The target is thiol peroxidase from Gammaproteobacteria.

Target sequence: MAVFTFNGNQYNTNGELPAIGTQTPKFVLTHSDLSNARLSDYAGKKVILNIFHTLDIPLCPDFEQKFHKAFEYRKDAIVLVITNDLPFAHRHLCCADVCDHVITLSMMKNRKFARDYGVLIEDGPLKGLMARSIVVVDEVGKVIFKQQVPDIVREPDYAEVLDALKD

Starting binder sequence: SNEIEKLFEEGLELARETMSAEDIIIASNRLRDAFAAAYGGDEDYEEYLKDFKKGIEYFKKNVPEYPELIEIFEKMLELLQN

All structures and outcomes here come from a prediction model rather than measurement, and real binding may differ.

The interface after L to N at position 12, I to W at position 25 and Y to I at position 48 is predicted to be less stable than in the template, the best design so far, which for now is the starting binder. In the template, binder L12 lies against target D56, binder Y48 against target R111, and binder I25 among target H53, T54, I57 and L126. The candidate cannot be placed reliably, so its contacts are unknown. Tryptophan may be too bulky for the space around position 25, but any of the edits could be responsible.

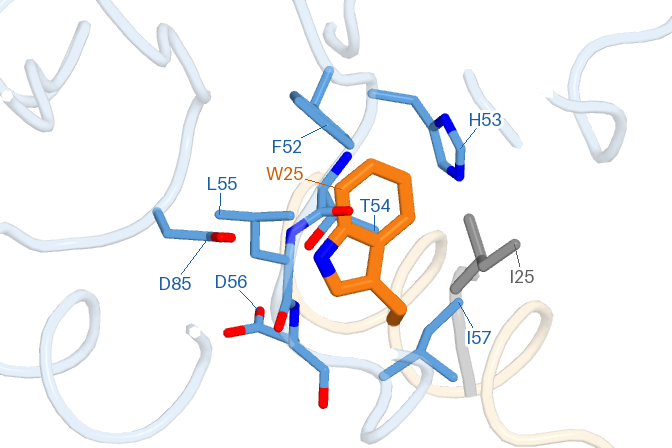
I to W at position 25, overlaid on the earlier pose near target H53, T54 and I57, with the old side chain gray, the new one orange and target residues blue. These views use one predicted model apiece and draw its polar contacts as dashes; the text goes by what most predictions agree on, which may be fewer bonds.

In terms of predicted binding, F to I at position 35 with E to D at position 47 makes the binder inferior to the template. Binder F35 rests on target L86 and F88, while binder E47 forms salt bridges with target R111 and K127. Again no dependable pose emerges. Losing the aromatic ring or shortening the acid could each leave a partner out of reach.

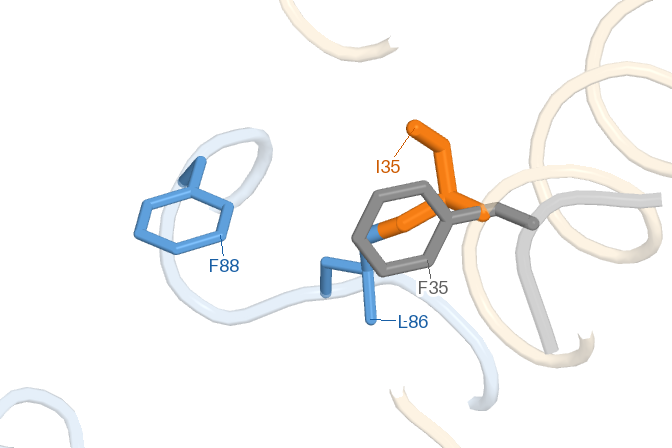
F to I at position 35, beside target L86 and F88.

For the candidate with R to A at position 16 and Y to F at position 48, the computed affinity declines. Alanine cannot keep the salt bridge from binder R16 to target D56, and phenylalanine removes the hydroxyl from the ring lying against target R111. The binding mode becomes uncertain, and the two losses cannot be separated.

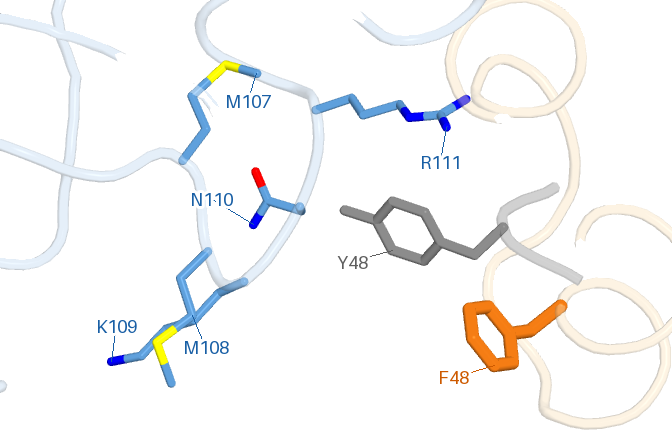
Y to F at position 48, overlaid on the earlier pose near target M107 and R111.

Next come R to K at position 16 and N to R at position 29, and the result is expected to be a looser binder than the template. Binder N29 hydrogen-bonds to the backbone of target K127 and touches target L129, a close approach that may not suit a long arginine. Lysine keeps the charge facing target D56 but has less reach. Without a trustworthy pose these remain guesses, and the starting binder is still the template.

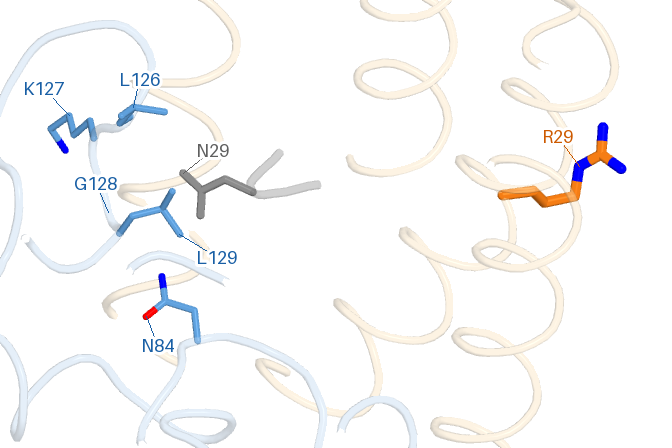
N to R at position 29, overlaid on the earlier pose near target K127 and L129.

Changing F to Y at position 8 and E to N at position 22 leaves the modelled hold on the target tighter. Binder Y8 keeps the contact with target L86 and also reaches F88. Binder N22 sits against target F6 and N7, as the glutamate did, and adds a hydrogen bond to N7. These gains seem to outweigh a lost hydrogen bond from binder R30 to the backbone of target P125. Both edits enter the template.

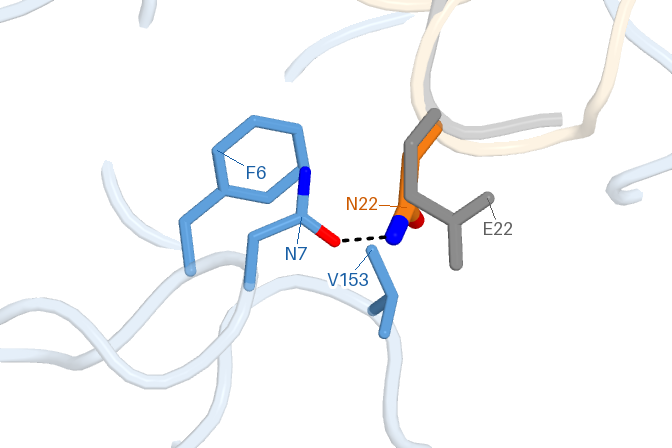
E to N at position 22, beside target F6 and N7.

The interface after S to N at position 28 and Y to R at position 48 is predicted to be more stable. Binder N28 adds a hydrogen bond to target D56, which serine only leaned on. Binder R48 stays against target R111 and gains hydrogen bonds to target N84 and the M107 backbone, which may repay the cost of bringing like charges together. Binder R32 also picks up a salt bridge with target D56, while binder L12 loses contact with it. Both edits are kept.

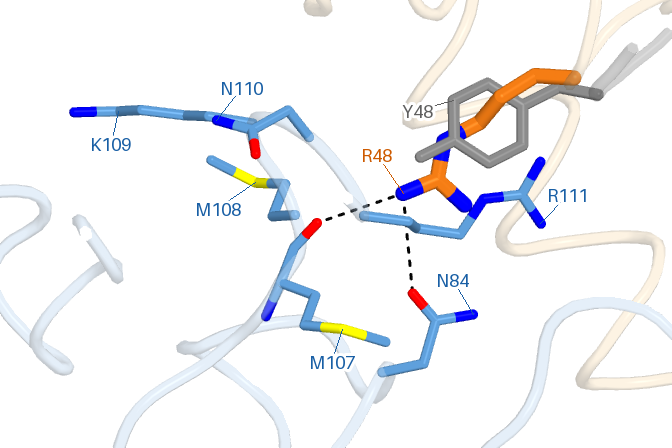
Y to R at position 48, among target N84, M107 and R111.

In terms of modelled binding, N to A at both positions 22 and 28 makes the candidate inferior to the template. Binder A22 still touches target F6 but cannot hydrogen-bond to N7, and binder A28 only grazes target D56. Binder R48 loses its bond to target N84 as well. The lost polar contacts probably explain the decline, and the asparagines stay.

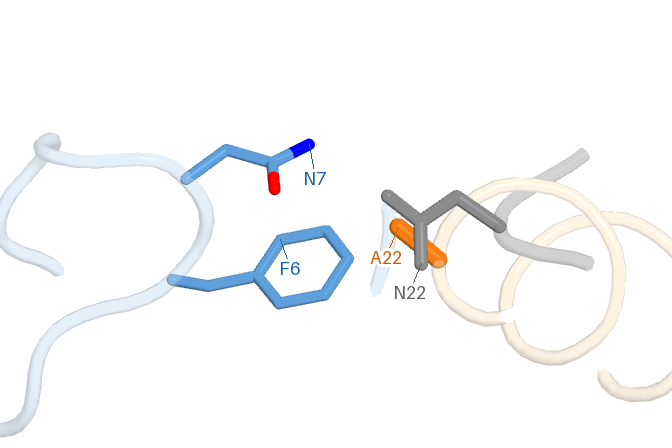
N to A at position 22, beside target F6 and N7.

For the candidate with D to Q at position 44 and R to Q at position 48, the predicted affinity declines sharply. In the template, binder D44 touches target N110, hydrogen-bonds to the R111 backbone and forms a salt bridge with R115, while binder R48 binds target N84 and M107 nearby. No reliable pose survives. Disturbing neighboring anchors together may be what costs so much, and the candidate is dropped.

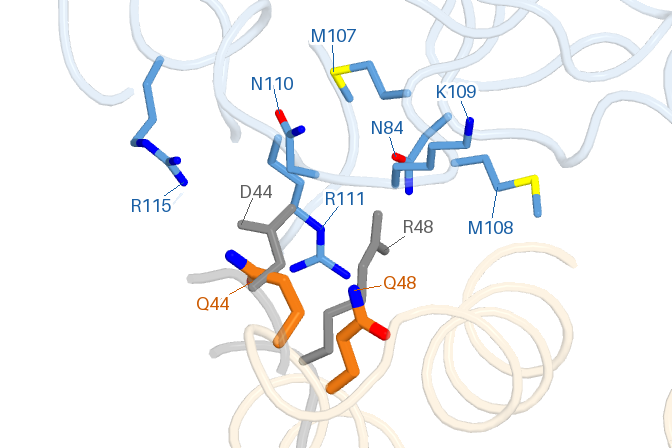
D to Q at position 44 and R to Q at position 48, near target N84, M107, R111 and R115.

Now L to M at position 12 and R to T at position 32 are evaluated, and the result is expected to bind more tightly than the template. Binder M12 restores the contact with target D56 that leucine had lost. Binder T32 gives up arginine's salt bridges with target D56 and D85 and settles against N84 and L86. Binder R16 now pairs with target D56 and binder I25 meets target L126, although binder N28 loses its hydrogen bond. A smaller residue at 32 may let the surfaces fit more closely, so a salt bridge is not always worth keeping. Both edits carry forward.

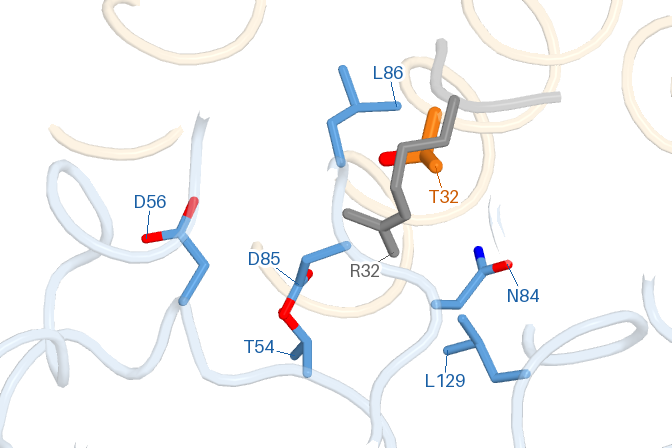
R to T at position 32, near target D56, N84, D85 and L86.

Changing F to Y at position 35 leaves the computed grip on the target tighter. Both rings lie against target L86 and F88, so the contacts do not explain the gain. Tyrosine may suit a partly exposed hydrophobic patch because its hydroxyl can face water. This edit is tested alone, so it earns the credit, and it joins the template.

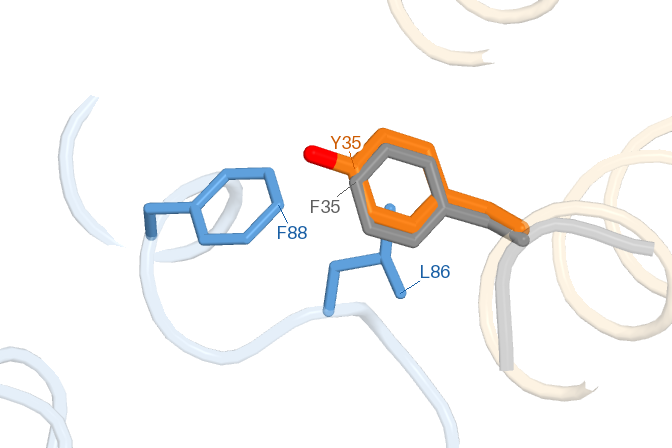
F to Y at position 35, against target L86 and F88.

The interface after I to L at position 24 and K to E at position 54 is predicted to be about as stable as before. Binder residue 24 only brushes the target either way. Binder E54 forms a salt bridge with target K127, where lysine had no steady partner, but binder E47 loses its own bridge to K127 and binder K50 ends up near that positive charge. This looks like an exchange of partners with little net gain, and the template is unchanged.

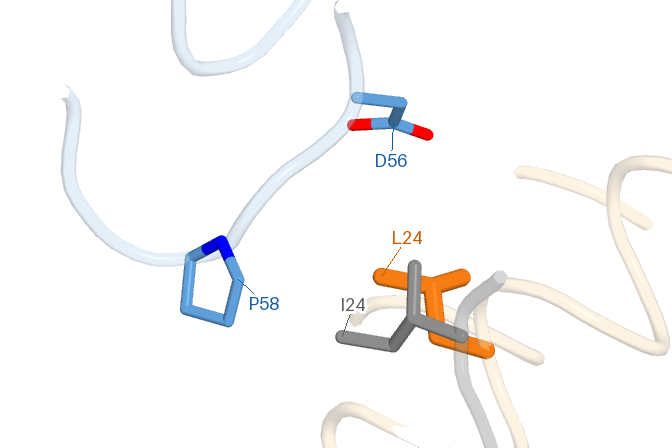
I to L at position 24, near target D56 and P58.

In terms of expected binding, D to Y at position 44 makes the binder far inferior to the template. Tyrosine touches target K109 and N110 but loses both the hydrogen bond to the R111 backbone and the salt bridge with R115. The salt bridge from binder E47 to target K127 also goes. This lone edit suggests that ring packing cannot replace a small acid at this positively charged site, and D44 stays.

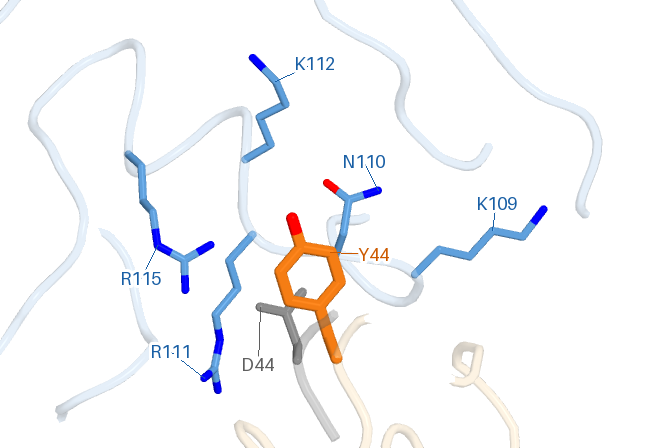
D to Y at position 44, near target K109, N110, R111 and R115.

For the candidate with E to L at position 9, A to L at position 36 and K to E at position 54, the modelled affinity improves. Binder L36 packs against target L86 and M108, which alanine hardly reached, while binder L9 just skims target F88. Binder E54 again takes over target K127 from binder E47. Since that exchange brought no clear gain earlier, the added hydrophobic packing is the likelier cause, though it is not tested alone. All three edits pass into the template.

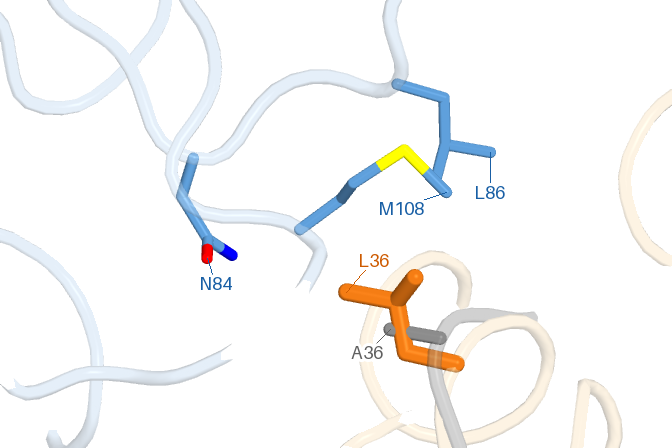
A to L at position 36, beside target L86 and M108.

With A to L at position 21 and L to M at position 36, the candidate is predicted to be a looser binder than the template. Binder L21 touches target I57 in place of P58, and binder M36 keeps the same partners as leucine. Binder M12 loses target D56, although binder Y8 gains a hydrogen bond to it. The larger residue at 21 may shift the fit along this target loop, or flexible methionine may pack less well. Neither edit is kept.

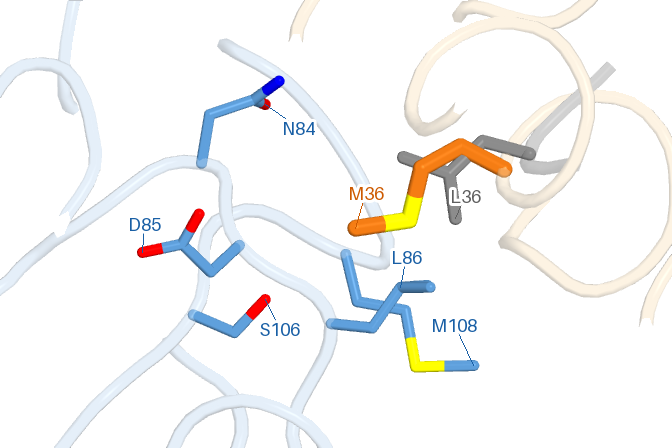
L to M at position 36, beside target L86 and M108.

Changing E to Q at position 65 leaves the expected hold on the target about as it was. This binder loop position makes no lasting target contact with either residue, so its charge seems to matter little. The template keeps E65.

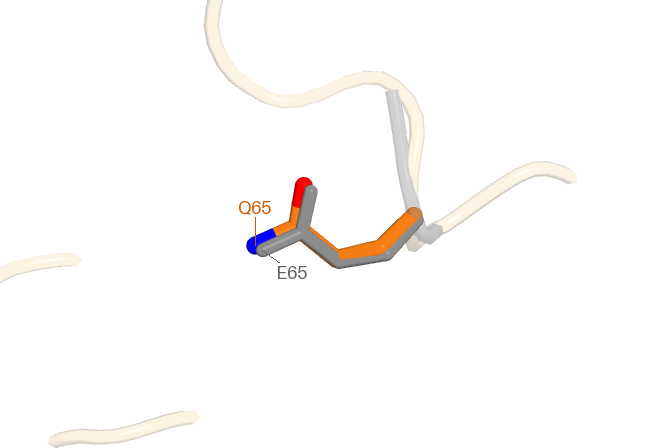
E to Q at position 65, with no target residue close enough to draw.

The interface after E to Q at position 46 is predicted to be roughly as stable as before. Although it lies in the binder's third helix next to E47, neither side chain engages the target steadily, which probably explains the indifference. The template keeps E46.

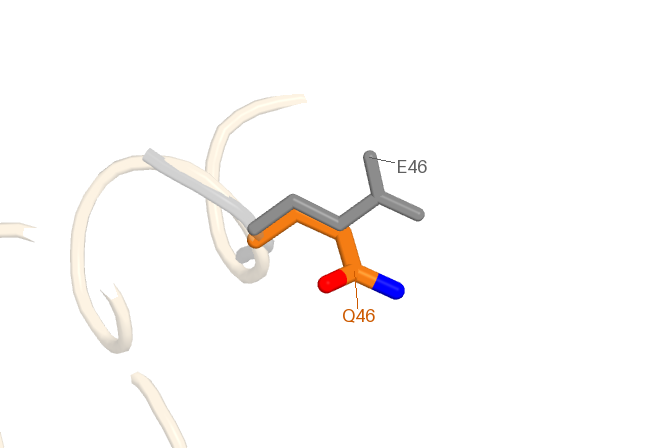
E to Q at position 46, with no target residue close enough to draw.

In terms of computed binding, N to R at position 22 with N to Q at position 28 makes the binder far inferior to the template. Binder R22 still lies against target F6 and N7 but lacks the hydrogen bond to N7. Binder Q28 gains hydrogen bonds to target T54 and D85, where asparagine made only glancing contact, yet binder A21 and I24 both lose target P58. The longer side chains may push the binder's second helix out of position, and the candidate is set aside.

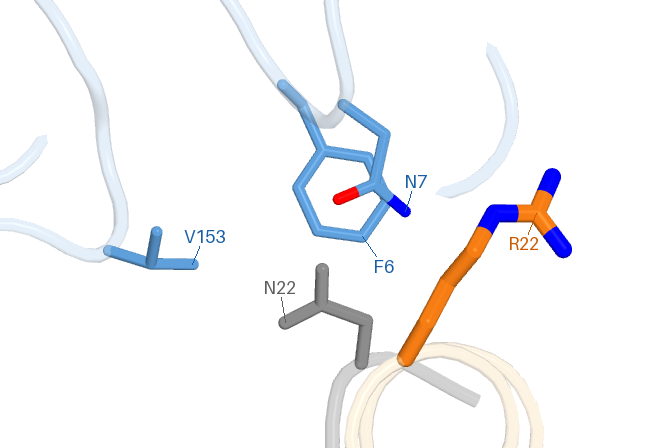
N to R at position 22, near target F6 and N7.

For the candidate with N to D at position 28 and R to T at position 30, the predicted affinity declines steeply. Binder D28 touches target L55 and hydrogen-bonds to the D56 backbone, but sets its negative charge beside that acidic residue. Binder T30 loses arginine's hydrogen bond to the backbone of target K127. Contacts from binder Y8 to target L86 and from binder A21 and I24 to target P58 also vanish. Repulsion and the lost backbone bond may both contribute, and the template stands.

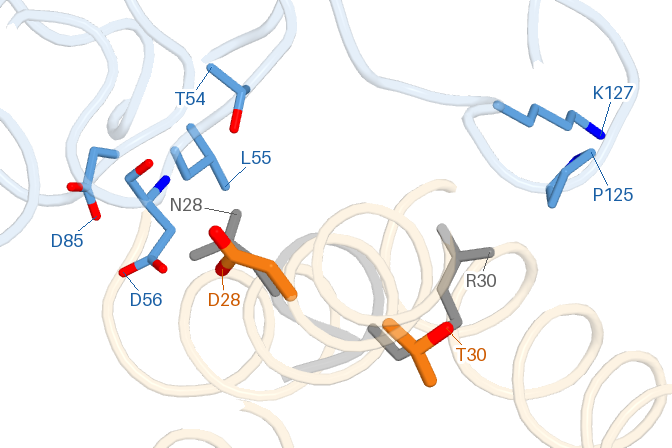
N to D at position 28 and R to T at position 30, near target L55, D56 and K127.

The best design is therefore the template that took in L9, L36 and E54, and it also carries Y8, M12, N22, N28, T32, Y35 and R48 from earlier candidates. It is predicted to bind far better than the starting binder, with a confidently modelled interface.

Final binder sequence: SNEIEKLYLEGMELARETMSANDIIIANNRLTDAYLAAYGGDEDYEERLKDFKEGIEYFKKNVPEYPELIEIFEKMLELLQN

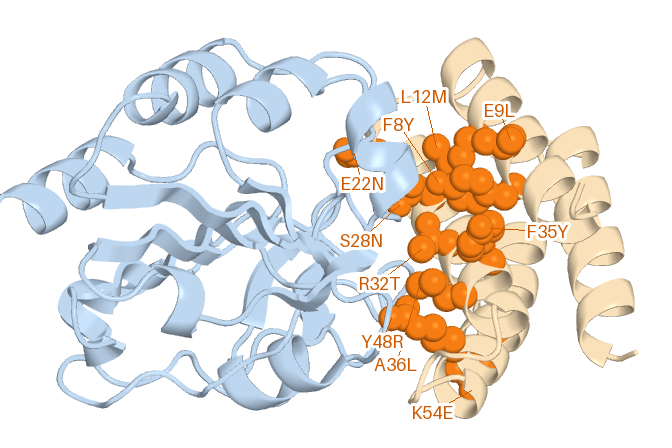
The final complex, with the target pale blue, the binder pale orange and side chains that differ from the start as orange spheres.

The predictions favor a binder that covers target L86, F88 and M108 with tyrosines at positions 8 and 35, leucine at 36 and a compact threonine at 32. Along the binder's second helix, they favor small A21 against target P58, N22 bonded to target N7, hydrophobic I25 and I26 against target H53, L126 and F6, and N29 and R30 bonded to the backbone of target K127. Target D56 is met by binder M12 and R16. The basic patch of target R111, R115 and K127 suits acids at binder positions 33, 44, 47 and 51, with the clearest evidence for D44, while binder R48 reaches past it to target N84 and M107.

The predictions disfavor replacing D44 and, less certainly because those edits came in groups, adding bulk at 21, 25 or 29, losing the amide at 22, lengthening or acidifying 28, and shortening 30. Removing the charge at binder position 46 or 65, away from the target, is expected to change little.